# Reading a nanobody interface with chorismate mutase, mutation by mutation

The surface this nanobody covers on chorismate mutase is a patchwork of short helical stretches, strands and loops, much of it near the end of the chain. The target comes from a bacterium of the Terrabacteria group. Every structure and binding effect here is a computational prediction, not a measurement.

Target sequence: MKVLAVRGATTVNQNSIEEILNETKVLIENIIKENDILEADIISMVFTMTSDLDAVYPSVAVRDLLNICDTPLLNFEEKYIQGSLRKCIRVMVNINSEKSKSEIKHIYLNNAKSLRPDIVE

Starting nanobody: QLQLVESGGGLVQAGGSLRLSCTASGSSDALGWFRQGPGKEREFVASILLSNGSTYYADSVKGRFTISRDNAKNTLYLQMNSLKSEDTAVYYCAAINLIGQDYQPYHWGKGTRVTVSS

This is the structural model for those sequences.
């Protein structure tokens, strides 16, 4: 058993509570499913959001929609970098795992697929 | 020394076509096109991985734009068809590397202006 990190990203079309929470829920569900993660093995989640998203914290979806209530969660705003993907929510999920680093599946959804064209095909 | 030089911009009527070129010297993981419209932030248009030629497109240009590369000439192309007024922008060629977990632009050309008139 060792500590590994799973990276994920997605986008929304509008800065709204509904879209941010729903797309965050979908992102976390995919991370959990594709990596066979047990809730008890989740150490922490750190979210970032681009400055054009301010309607709600993405981490609210973790507690309110996924009922994951005892995982430490933190939300940050991303510094704007010219050409960076907009309306983007990113996450780093730290887990306890028996997998190797190369077996971890990082999850990129919606327009965030442009961030990893090498793995989304 | 990484150098990116764009050409091919101009004025074109809506529904028309234009082909952009970028001479790219040096090495990177990918090359791509970004654009910046009036009063807007620079946004992704298309990319191509140099390892295997895989391409990716922003939803707004899918089916209308085609990115390609001529390895012999070290030239990146963007074929733009069915142009719309919202495609009016300065178009930038970019070198893209895998930085951390994301492919990110890290070096830019000077840009070439495309104006789509109605």
């Amino acid at each position: 058993m060792k500590v590994l990190a799973v990276r994920g990203a997605t986008t929304v079309n509008q800065n709204s509570i509904e879209e941010i929470l729903n797309e965050t829920k979908v992102l976390i569900e995919n991370i959990i499913k594709e990596n066979d993660i047990l809730e008890a093995d989740i150490i922490s989640m750190v979210f970032t959001m681009t400055s054009d998203l301010d309607a709600v914290y993405p981490s609210v979806a973790v507690r309110d929609l996924l009922n994951i209530c005892d995982t430490p969660l933190l939300n940050f705003e991303e510094k704007y970098i010219q050409g960076s993907l907009r309306k983007c929510i990113r996450v780093m999920v730290n887990i306890n795992s028996e997998k190797s680093k190369s077996e971890i599946k990082h999850i990129y959804l919606n327009n965030a697929k442009s961030l990893r064209p090498d793995i989304v095909e | 020394q990484l150098q990116l030089v764009e050409s091919g911009g101009g004025l074109v009527q809506a529904g028309g076509s234009l082909r952009l070129s970028c001479t790219a010297s040096g090495s990177s993981d990918a090359l791509g096109w970004f654009r910046q419209g009036p009063g807007k932030e620079r946004e992704f248009v298309a990319s191509i991985l140099l390892s295997n030629g895989s391409t990716y497109y922003a939803d707004s240009v899918k089916g209308r734009f085609t990115i390609s590369r001529d390895n012999a000439k070290n030239t990146l192309y963007l074929q733009m068809n069915s142009l719309k007024s919202e495609d009016t922008a300065v178009y930038y060629c970019a070198a893209i590397n895998l930085i951390g977990q994301d492919y990110q632009p890290y070096h830019w050309g000077k840009g070439t202006r495309v104006t789509v008139s109605s």

Residues are numbered sequentially along each chain, without an antibody numbering scheme. Each mutant changes one nanobody residue in the incumbent, the best design so far, and is compared with it.

## D102->W

The nanobody's D102 forms salt bridges with target R7 and R90, hydrogen bonds to Y108 and rests against L115. Can tryptophan stand in?

Computed binding goes down. No reliable pose emerges, but lost charge and added bulk are both plausible causes.

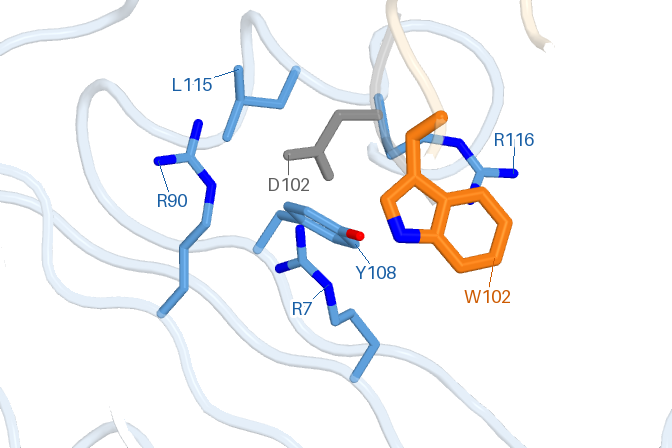
D102->W laid onto the earlier pose, with the old side chain gray, the new one orange, and target R7, R90 and Y108 blue. Here and below, any dashes link polar atoms that lie close in one sampled model; only those that persist from model to model count as bonds in the text.

## Q101->L

Q101 lies against target R7, hydrogen bonds to R116, and makes backbone hydrogen bonds with Y108 and R116. What does leucine do here?

Predicted binding is essentially unchanged, so the incumbent stays. Leucine keeps the backbone bonds and R7 contact, trading the other R116 bond for contact with target H106. The glutamine amide seems dispensable.

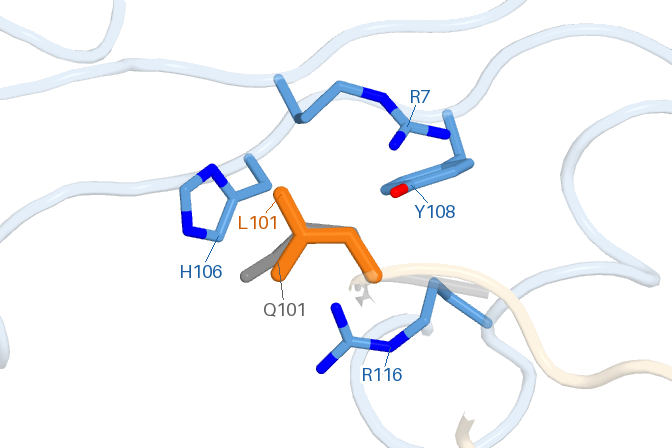
Q101->L beside target R7, H106, Y108 and R116.

## D102->M

Could flexible methionine replace D102 beside the target's two arginines?

The mutant scores below the incumbent, and its placement is uncertain. Flexibility probably cannot compensate for missing salt bridges.

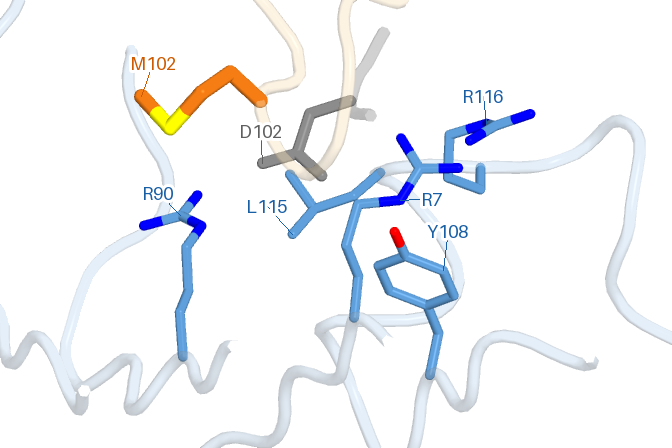
D102->M with target R7, R90 and Y108.

## Y103->N

Y103 lies along target L115 through D118, its backbone hydrogen bonded to that of L115. How does the smaller asparagine fare?

Predicted binding is reduced. There is no dependable structure, though a short polar side chain presumably covers less of this stretch.

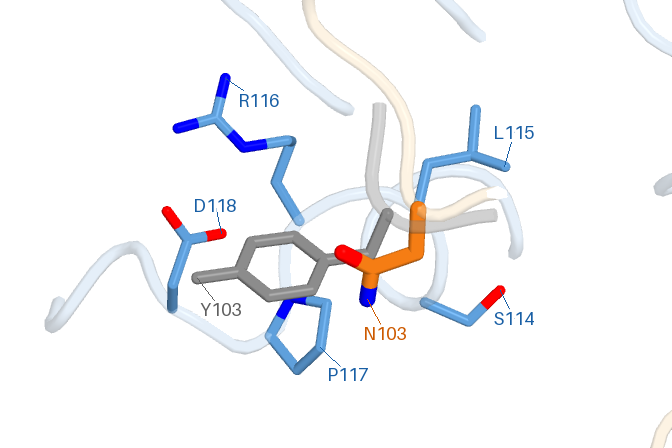
Y103->N along target S114 through D118.

## D102->E

D102 pairs with target R7 and R90. What if it becomes glutamate, the same charge on a longer arm?

Computed binding goes up sharply, and this mutant becomes the incumbent. E102 keeps both salt bridges and now also packs against both arginines, suggesting that the extra carbon seats the acid better.

Elsewhere, nanobody G100 gains a backbone hydrogen bond to target R7 and nanobody Y56 reaches target P117, while nanobody W108 leaves target G83.

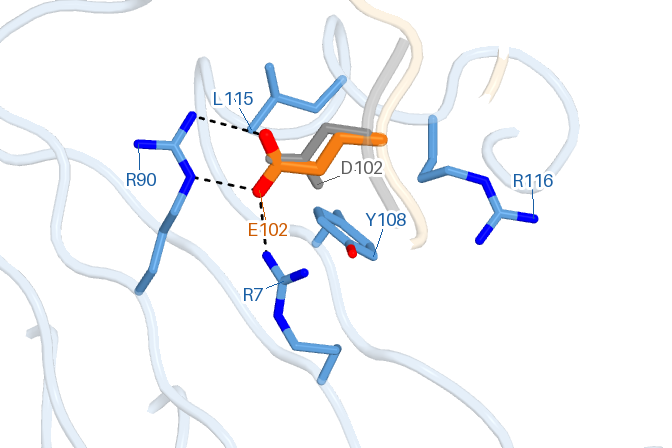
D102->E among target R7, R90, Y108 and L115.

## E102->R

E102 now touches target R7, R90 and L115. What happens when arginine reverses its charge?

The mutant scores far below the incumbent and has no trustworthy pose. A positive charge beside two arginines is likely repelled.

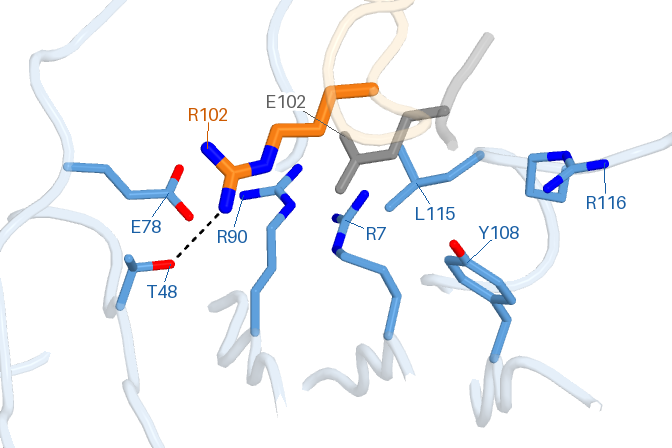
E102->R near target R7, E78 and R90.

## Y103->M

Can methionine take over from the Y103 ring along target L115 through D118?

It underperforms in silico. M103 keeps the backbone bond and touches L115 and P117, but lets go of R116 and D118. Nanobody G100 and Q101 also lose contacts with target R7, although Q101 gains a backbone bond to target R116. The ring may help position the whole loop.

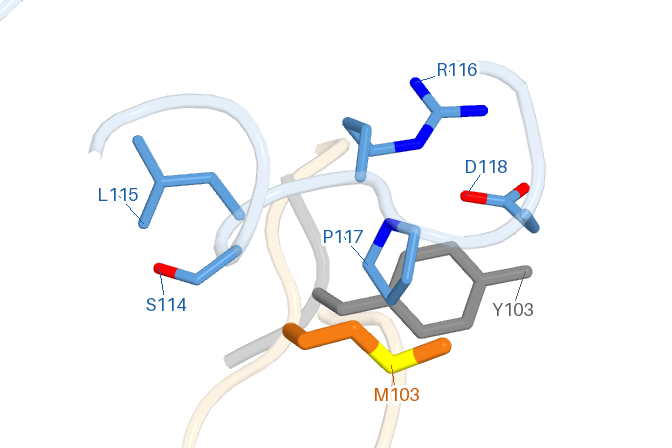
Y103->M against target L115, P117 and D118.

## Y103->I

What about branched isoleucine in place of Y103, on that same stretch of target?

Predicted binding is greatly reduced, with no convincing pose. Branching so near the main chain might disturb the backbone bond to target L115.

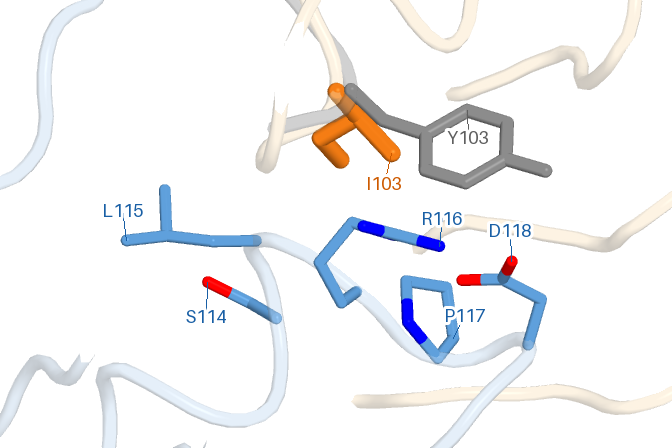
Y103->I beside target S114 through D118.

## E102->L

E102 both packs against and pairs with target R7 and R90. Is leucine, which offers only packing, enough?

Computed binding goes down steeply. The geometry is uncertain, but leucine would presumably leave both arginines without their charged partner.

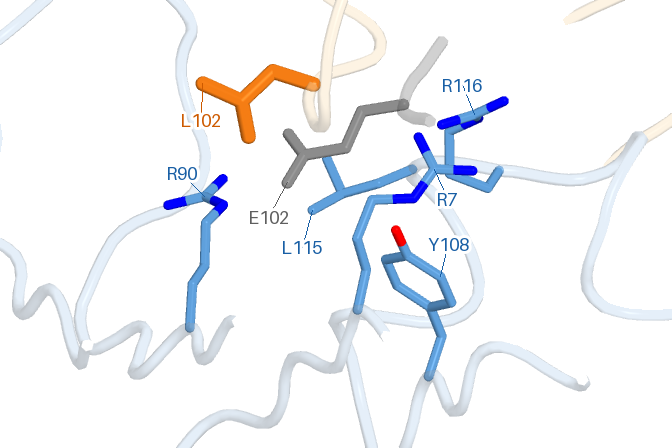
E102->L with target R7, R90 and L115.

## L98->W

L98 leans on target R116. How does a much larger tryptophan do?

It outperforms the incumbent in silico and is carried forward. W98 still touches R116, and its broad ring may suit arginine's flat charged group.

Other contacts shift too. Nanobody E102 packs against target Y108 instead of R7, nanobody W108 replaces F34 against target G83, and nanobody Q101 loses a hydrogen bond to target R116.

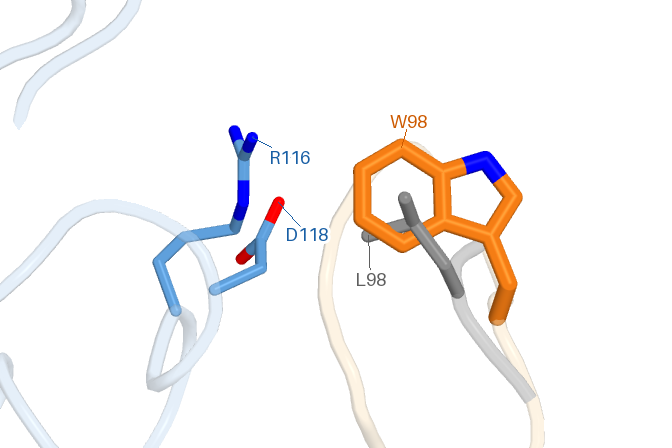
L98->W next to target R116 and D118.

## E102->D alongside W98

E102 bridges to target R7 and R90 and hydrogen bonds to Y108. With W98 present, will aspartate serve?

The mutant scores far below the incumbent. Its pose is unresolved, but with charge preserved, shorter reach is the likely problem.

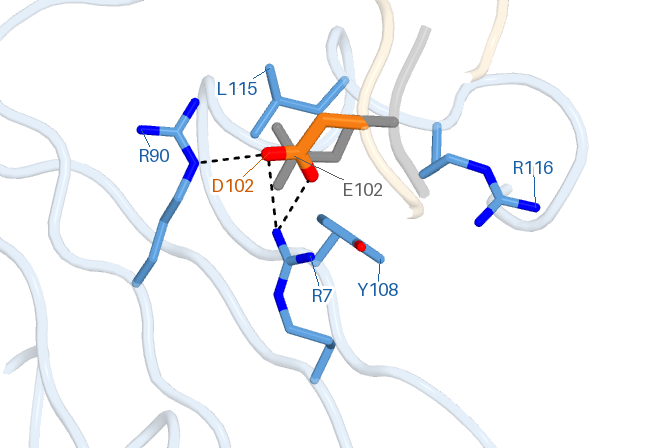
E102->D facing target R7, R90 and Y108.

## S47->W

S47 only grazes target P117. What comes of putting tryptophan there?

Predicted binding is strongly reduced. W47 touches P117 and hydrogen bonds to the backbone of target S114, while nanobody L49 loses target D118. Crowding is possible, though the contacts do not explain so large a drop.

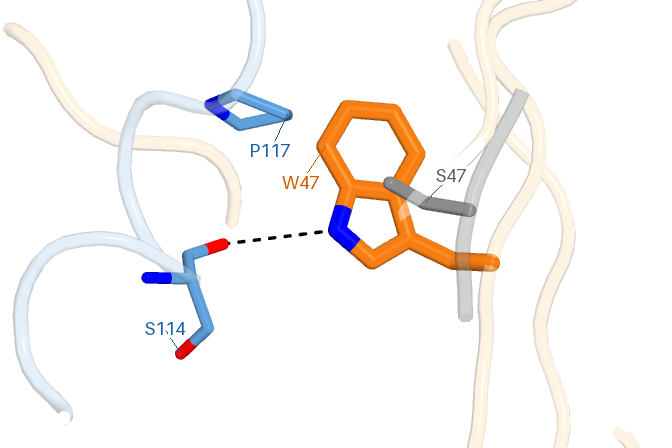
S47->W near target S114 and P117.

## Y56->L

Y56 sits against target K113, S114 and P117. Can leucine fill the role?

Computed binding goes down. L56 keeps S114 and P117 and touches target V120, but misses K113. The tyrosine ring may fit this surface better.

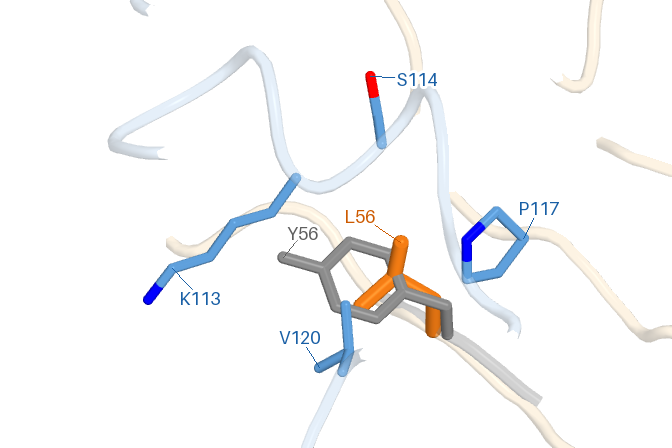
Y56->L with target K113, S114, P117 and V120.

## E102->H

E102 engages target R7, R90, Y108 and L115. Could histidine, which also forms hydrogen bonds, substitute?

It underperforms by a wide margin in silico and cannot be placed reliably. The missing negative charge is again the likely cause.

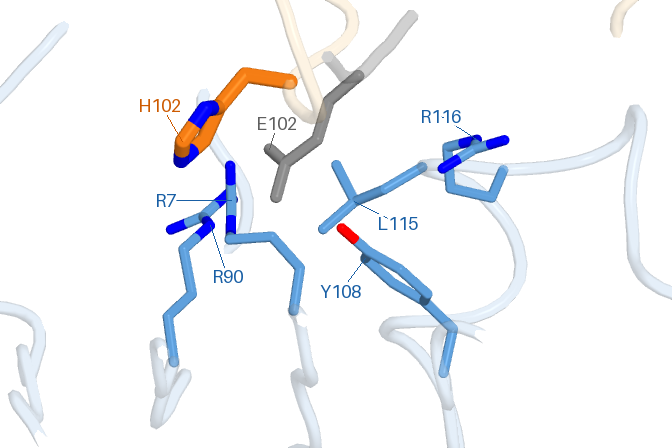
E102->H laid onto the earlier pose, beside target R7, R90 and Y108.

## Y56->W

Y56 spans target K113, S114 and P117. What does a larger aromatic do?

Predicted binding is much reduced. Yet W56 keeps those partners and adds target V120, and nanobody F34 regains target G83. The contacts leave this result unexplained.

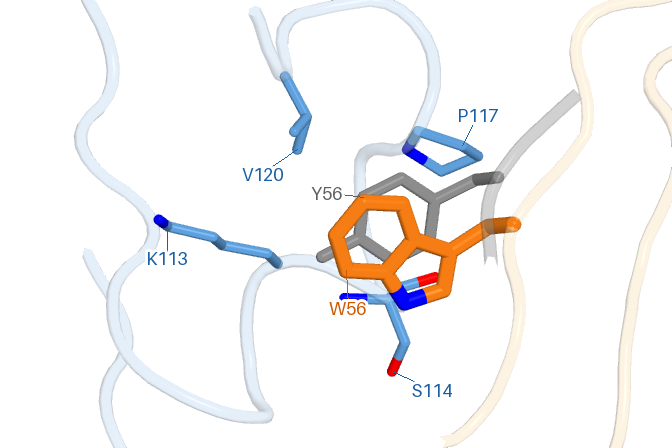
Y56->W against target K113, S114, P117 and V120.

## Y103->H

In this incumbent, Y103 covers target P117 and D118 and bonds to the L115 backbone. Will histidine's smaller ring do the same job?

Computed binding goes down a long way. H103 retains the backbone bond and P117, but both it and nanobody L49 lose target D118, which nanobody W98 picks up. A smaller, more polar ring probably covers this patch less well.

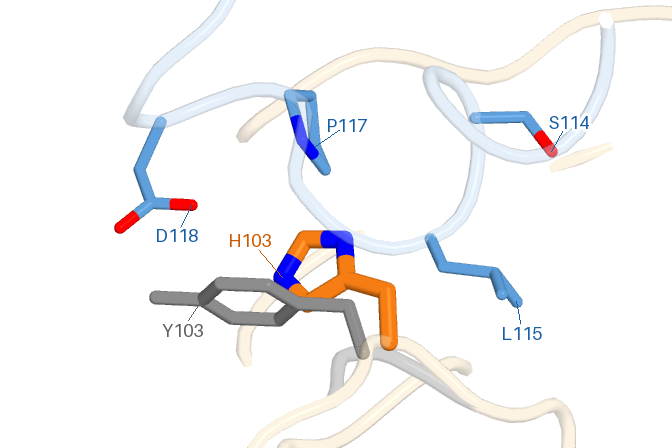
Y103->H by target L115, P117 and D118.

## S54->K

S54 makes no lasting contact with the target. Does a long, positive lysine change anything?

Predicted binding is improved, and the mutant takes over as incumbent. K54 hydrogen bonds to the backbone of target P117, D118 and V120. Its amino group likely reaches carbonyl oxygens too distant for serine.

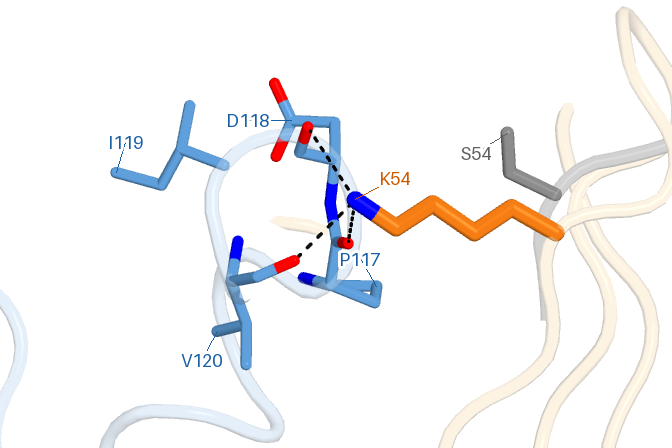
S54->K with target P117 through V120.

## E102->D alongside K54

E102 still contacts target R7, R90, Y108 and L115. Does aspartate fare differently with K54 in place?

It again scores far below the incumbent. D102 keeps both salt bridges and the Y108 hydrogen bond, but no longer packs against R90 or Y108. Contacts also shift at nanobody E41 and Q101. Glutamate's advantage seems to lie in snugger packing.

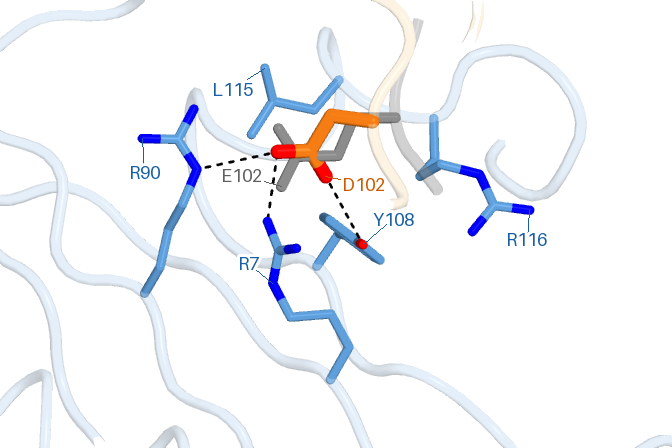
E102->D amid target R7, R90, Y108 and L115.

## Y56->W alongside K54

Y56 now touches target K113, S114, P117 and V120. How does tryptophan fare in this setting?

Computed binding goes down sharply. W56 exchanges target P117 for E121, and nanobody E102 loses its hydrogen bond to target Y108. Nanobody E41 swaps a hydrogen bond to target Y80 for a salt bridge with R86. The larger ring may nudge the whole interface.

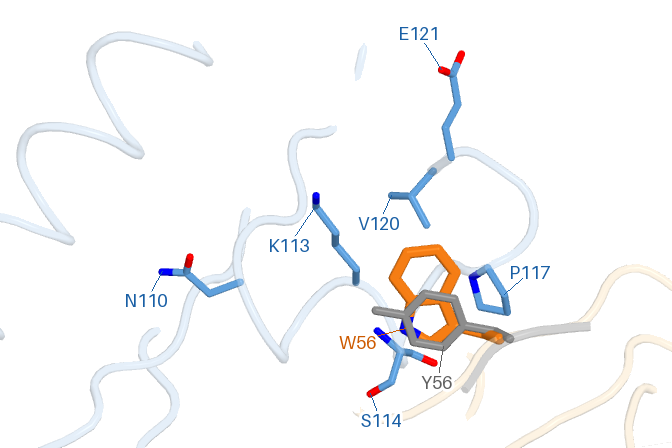
Y56->W near target K113, S114, P117, V120 and E121.

## The design with D102->E, L98->W and S54->K

The best design carries these three mutations. It scores far above the start in predicted binding, and its interface is modelled with confidence.

Final nanobody: QLQLVESGGGLVQAGGSLRLSCTASGSSDALGWFRQGPGKEREFVASILLSNGKTYYADSVKGRFTISRDNAKNTLYLQMNSLKSEDTAVYYCAAINWIGQEYQPYHWGKGTRVTVSS

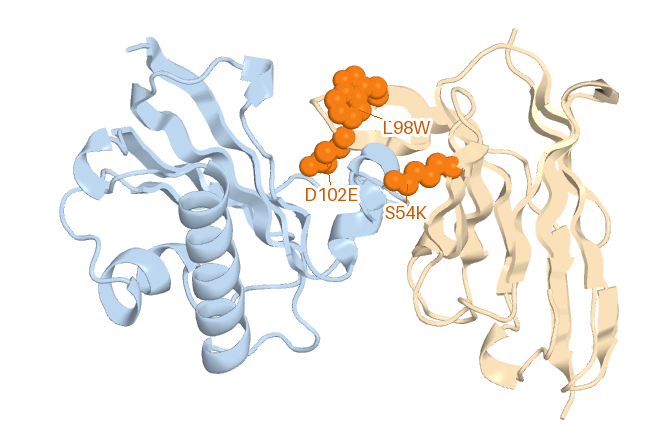
The whole complex, with the target pale blue, the nanobody pale orange and the side chains that differ from the start as orange spheres.

## What this target wants

Above all, the predictions favor glutamate at binder position 102, paired with target R7 and R90 and nestled against Y108 and L115. They also favor tyrosines at 56 and 103 around target P117, tryptophan at 98 against target R116, and lysine at 54 to reach the target's backbone. Position 101 accepts glutamine or leucine.

They argue against shortening, neutralizing or reversing the acid at 102, against smaller residues at 103, and against leucine at 56. Tryptophan at 47 or 56 is also disfavored, even when it adds contacts.